# An antibody Fv against a putative Enterobacteriaceae regulator

The target is a putative DNA-binding transcriptional regulator from Enterobacteriaceae, possibly just one domain of it.

Target sequence: MGWQTRMLELRDKQLIGTNHYHQIRSTLFMMMEWDAEIRERIGVLNYIQQRTGISRSVIAEVLSALRKREYIQMNKGKLVSVTRLPDDY

Starting Fv, with each chain (H: heavy, L: light) numbered sequentially: VH: QVQLQQSGPELVKPGVSVKISCKASGYVPKIALVYWVKQRPGQGLEWIGWIITGAGETKYNEKFKGKATLTADTSSSTASMQLSSLTSEDSAVYFCARHERKSPYYWGQGTSVTVSS VL: DIVLTQSPASLAVSLGQRATISCRASESLLKYGTNRLNWYQQKPGQPPKLLIYRGSNLQSGIPARFSGSGSRTDFTLTINPVEADDVATYYCQQTYSSPYTFGSGTKLEIK

All structures and outcomes here come from computation, and none from measurement.

## CDR-L1 and CDR-H2

What happens with L:Y32F and L:R36E?

Result: The pair is predicted to destabilize the complex greatly. In the starting design, L:Tyr32 rests against the target's Glu40, Asn75 and Val80 and hydrogen-bonds to Asn75, while L:Arg36 forms a salt bridge with Glu40. The variant cannot be placed reliably, but losing a hydroxyl and bringing a negative charge near Glu40 could both hurt.

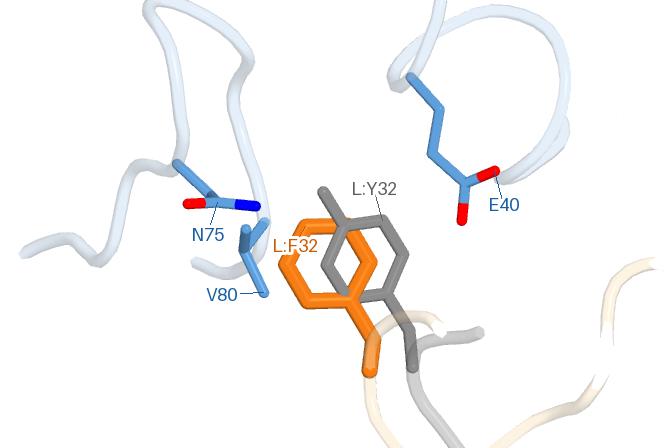
L:Y32F beside Glu40, Asn75 and Val80, with the old side chain gray, the new one orange and target residues (unprefixed) blue. Here and below, any dashes link polar atoms that lie close in one sampled model; some don't hold up in repeat predictions, and the text doesn't count them.

How do H:I52V and H:E57Q fare?

Result: This is a better predicted binder and becomes the running best. The smaller H:Val52 still reaches the target's Ile38 and Ile42. H:Gln57 keeps the Ile42 contact, and its amide adds a hydrogen bond to the backbone of Gly43. Either replacement could be responsible.

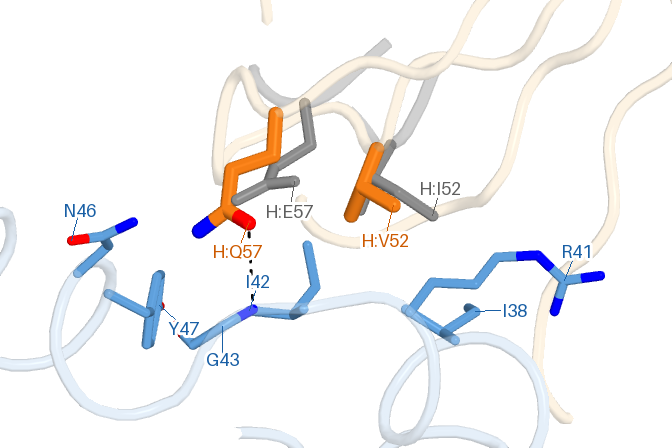
H:E57Q and H:I52V near Ile38, Ile42 and Gly43.

What about H:Q57E with L:N57T?

Result: The complex is predicted to be destabilized. H:Glu57 stays against Ile42 but gives up the Gly43 bond, and H:Ala55 trades a backbone hydrogen bond to Gln50 for contact with Ile42. Neither residue at L:57 touches the target consistently. The lost bonds may matter, though the light-chain replacement cannot be ruled out.

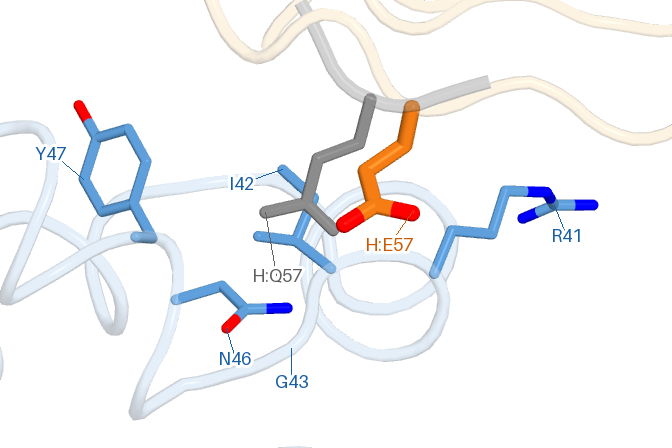
H:Q57E beside Ile42 and Gly43.

What do H:W50Q and H:V52A do?

Result: They give a much poorer predicted binder. H:Trp50 lies against the target's Arg41, which glutamine only grazes, and H:Ala52 retains Ile42 but loses Ile38. The salt bridge from L:Arg54 to Glu37 also goes. Despite new contacts elsewhere, shrinking both side chains probably leaves this patch poorly filled.

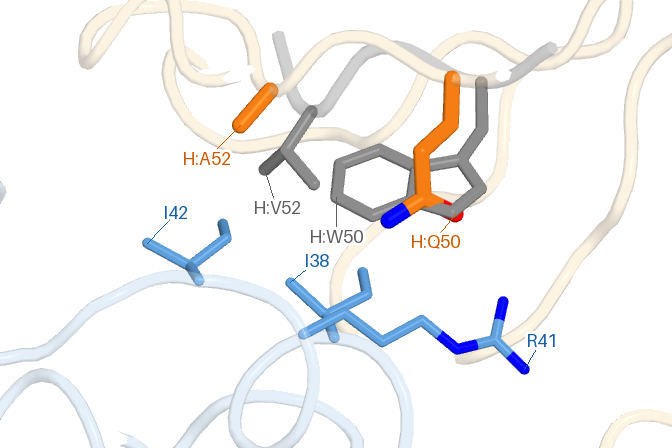
H:V52A and H:W50Q near Ile38, Arg41 and Ile42.

## CDR-H3 and the surrounding loops

How does the design respond to H:G54S, H:R101S and L:Y32F?

Result: Together they are predicted to destabilize the complex. H:Ser54 makes a backbone hydrogen bond to Gln50. In CDR-H3, H:Arg101 lies against Asp35 and bonds to the Glu33 backbone, whereas serine bonds to the Asp35 backbone. L:Phe32 keeps Glu40 but loses Val80 and, lacking a hydroxyl, the Asn75 bond. Contacts with Ile38 and Gly43 disappear too, so no single cause stands out.

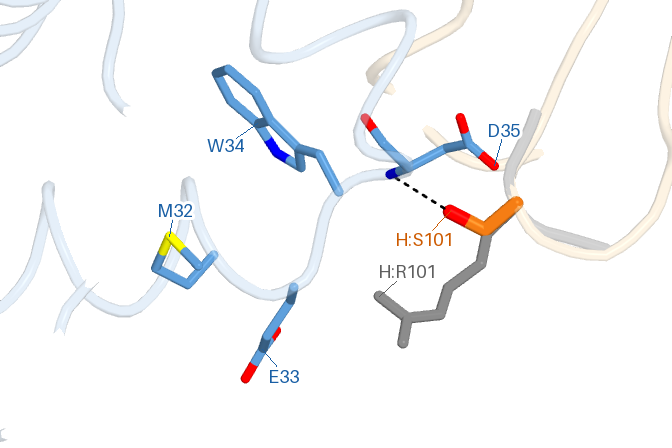
H:R101S beside Glu33, Trp34 and Asp35.

What follows from H:H99K and L:Y32H?

Result: Predicted binding is far poorer. H:His99 hydrogen-bonds to Asp35 and touches Ile38; lysine makes a salt bridge with Asp35 but leaves Ile38. The shorter L:His32 only brushes tyrosine's partners, and CDR-H2 loses its hold on Ile38 and Gly43. The new charge pair apparently cannot offset these losses.

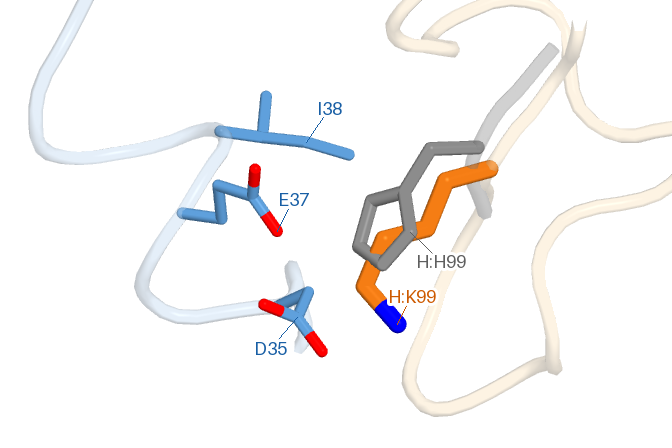
H:H99K near Asp35, Glu37 and Ile38.

And H:R101Y with L:Y100M?

Result: Predicted stability is essentially unchanged, and the running best stays. H:Tyr101 exchanges the Glu33 and Asp35 contacts for one with Trp34. L:Met100 loses tyrosine's hydrogen bond and close fit to Arg41, but L:Thr95 picks up bonds to Glu37 and Arg41, which may compensate.

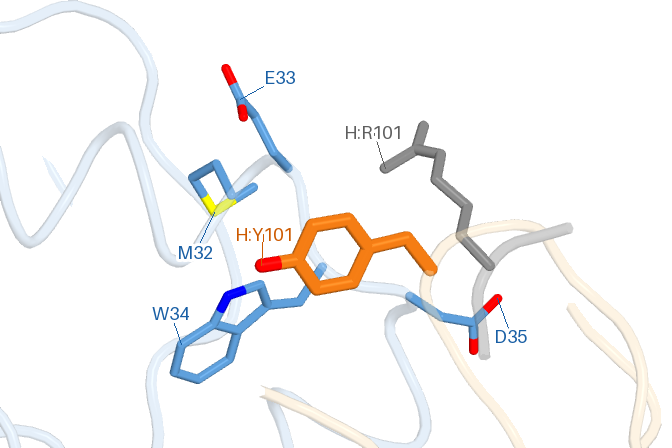
H:R101Y beside Glu33, Trp34 and Asp35.

Where do H:I31W and L:Y32N lead?

Result: Strong destabilization is predicted. H:Ile31, in CDR-H1, sits against the target's Trp34 and Ile38, while L:Tyr32 spans Glu40, Asn75 and Val80. With no dependable model of the variant's binding, we can only infer that tryptophan may crowd the first site or that asparagine falls short at the second.

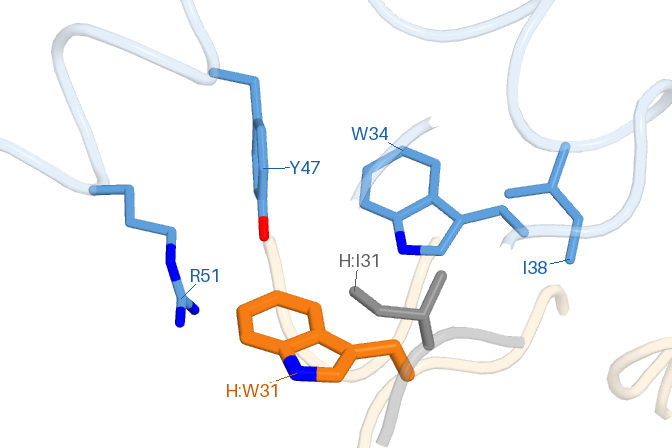
H:I31W near Trp34 and Ile38, with the variant laid onto the earlier design's pose.

What comes of H:A55G, L:Y32R and L:Y100E?

Result: The variant is a poorer predicted binder. Without a methyl group, H:Gly55 loses Tyr47, though its backbone still bonds to Gln50. L:Arg32 keeps only Val80, making no salt bridge with Glu40. L:Glu100 does form one with Arg41, but H:Leu33, H:Val52 and H:His99 all let go of Ile38. Lost packing may outweigh the added attraction.

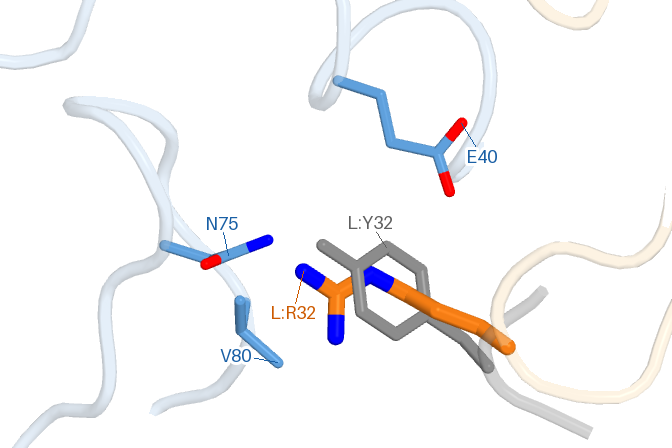
L:Y32R near Glu40, Asn75 and Val80.

How do H:Q57E, H:E100D and H:R101K work together?

Result: They are predicted to stabilize the complex, and all three enter the running best. The contacts do not explain why. H:Asp100 stays at the fringe of Asp35 and Ile38, and H:Lys101 repeats arginine's contacts. H:Glu57 again loses the Gly43 bond, and H:Ala55 its bond to Gln50, so neither bond appears essential.

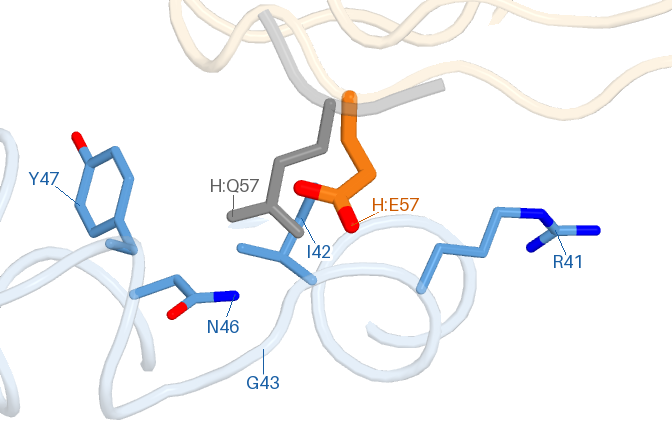
H:Q57E near Ile42, Gly43 and Tyr47.

What is the effect of H:I31L, H:Y105F and L:Y100S?

Result: Predicted binding stays about level, so none is kept. Leucine covers Trp34 and Ile38 as isoleucine does. H:Phe105 lacks the hydroxyl that bonds to Glu37, and L:Ser100 falls away from Arg41, which gains a hydrogen bond from H:Tyr35. Both replaced tyrosines seem dispensable in this combination.

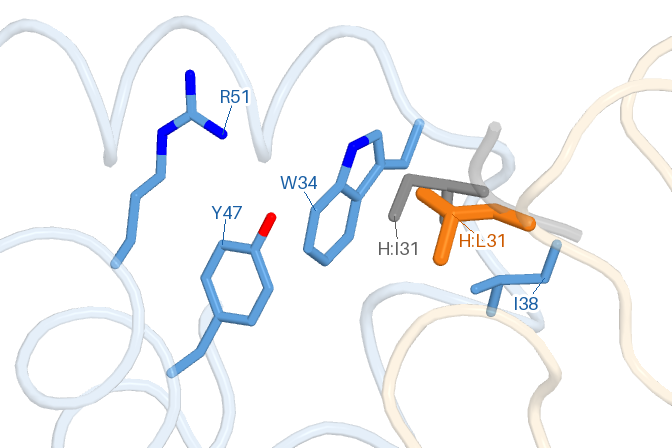
H:I31L beside Trp34 and Ile38.

What changes with H:G54Q and H:K101L?

Result: This variant is a far poorer predicted binder. H:Gln54, like glycine, hardly reaches Gln50. H:Leu101 leaves the Glu33 backbone for Trp34 and Ile38, and bonds to Asp35 backbone to backbone. H:Ile31 moves from Trp34 to Ile42 and Tyr47, while H:Ala55 and H:Glu57 lose those two residues. This suggests a less favorable seating of the heavy chain, even with a new salt bridge from H:Glu57 to Lys78.

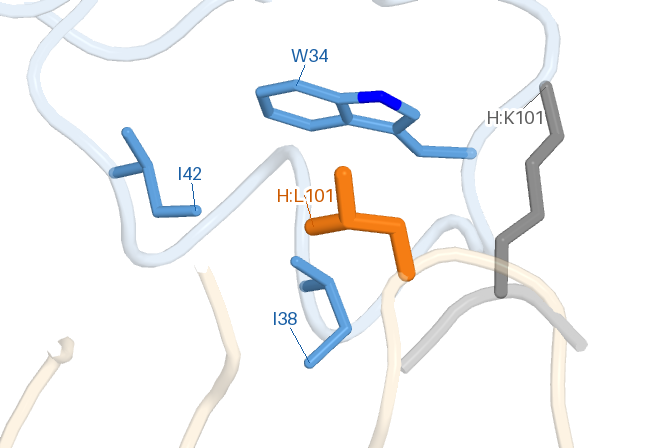
H:K101L near Trp34, Ile38 and Ile42, with the old binder laid onto the new pose.

## Around the target's Glu40 and Arg41

How do H:W50E and H:T58I compare with the running best?

Result: The pair is predicted to stabilize the complex, and both are carried forward. H:Glu50 lies against Arg41, as tryptophan does, and adds a salt bridge, while H:Val52 now touches Arg41 too. Position H:58 has no lasting target contact either way. Charge pairing is the likelier explanation, and would fit the earlier loss in the variant with neutral H:Gln50.

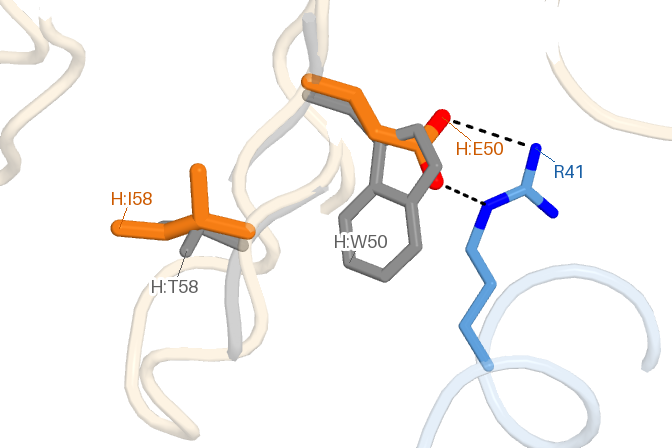
H:W50E and H:T58I, shown with Arg41.

What happens with H:E57I and L:R36F?

Result: A large destabilization is predicted. H:Ile57 only skims Ile42, despite being hydrophobic. L:Phe36 keeps arginine's contact with Glu37 but cannot form its salt bridge with Glu40. L:Lys31 and L:Tyr32 bond to Glu40 instead, evidently without making up the difference, and H:Leu33 loses Ile38.

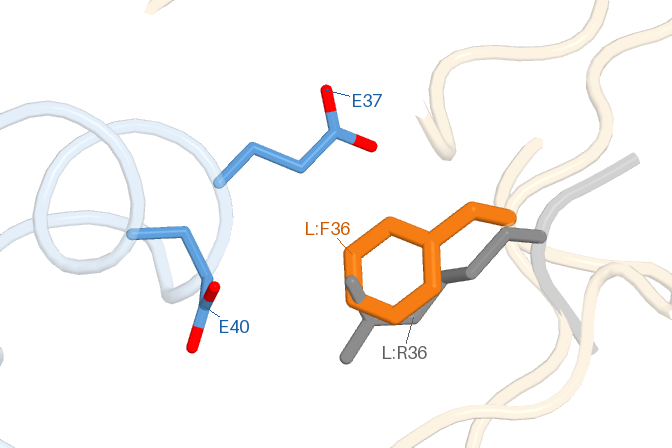
L:R36F beside Glu37 and Glu40.

And H:E50W with L:K31L?

Result: The variant is a poorer predicted binder. Tryptophan still meets Arg41, but the salt bridge and the H:Val52 contact with Arg41 are gone. Both residues at L:31 make only slight contact with Glu40. This supports glutamate at H:50, although removing a positive charge near Glu40 could contribute.

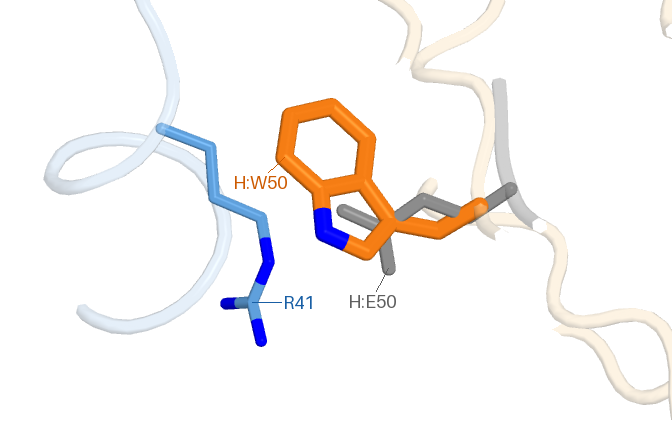
H:E50W beside Arg41.

## The whole interface

The best design overall carries H:W50E, H:I52V, H:T58I, H:E100D and H:R101K. It is a much better predicted binder than the start, and its modelled interface is moderately confident.

Final Fv: VH: QVQLQQSGPELVKPGVSVKISCKASGYVPKIALVYWVKQRPGQGLEWIGEIVTGAGEIKYNEKFKGKATLTADTSSSTASMQLSSLTSEDSAVYFCARHDKKSPYYWGQGTSVTVSS VL: DIVLTQSPASLAVSLGQRATISCRASESLLKYGTNRLNWYQQKPGQPPKLLIYRGSNLQSGIPARFSGSGSRTDFTLTINPVEADDVATYYCQQTYSSPYTFGSGTKLEIK

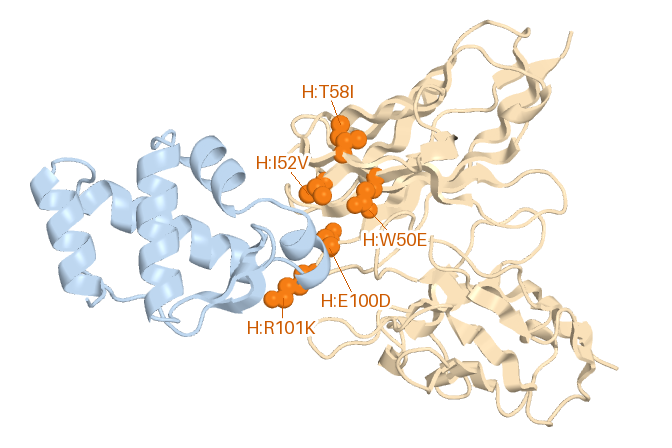
The final complex, with the target pale blue, the binder pale orange and side chains that differ from the start as orange spheres.

What does this target want? Every variant combines replacements, so individual preferences are inferences. The predictions favor matched charges: glutamate at H:50 for the target's Arg41, and arginines at L:36 and L:54 for its acidic Asp35, Glu37 and Glu40. Asp35 is also held by H:His99 and H:Lys101.

They favor modest nonpolar side chains at H:31, H:33, H:52 and H:55 to cover Trp34, Ile38, Ile42 and Tyr47. At L:32 they favor tyrosine, whose ring meets Glu40 and Val80 while its hydroxyl reaches Asn75; every variant replacing it fares worse. L:100 and H:105 appear more tolerant.

The predictions argue against removing the positive charge at L:36, shrinking H:50 and H:52 together to glutamine and alanine, or combining a new salt bridge with lost packing around Ile38 and Ile42.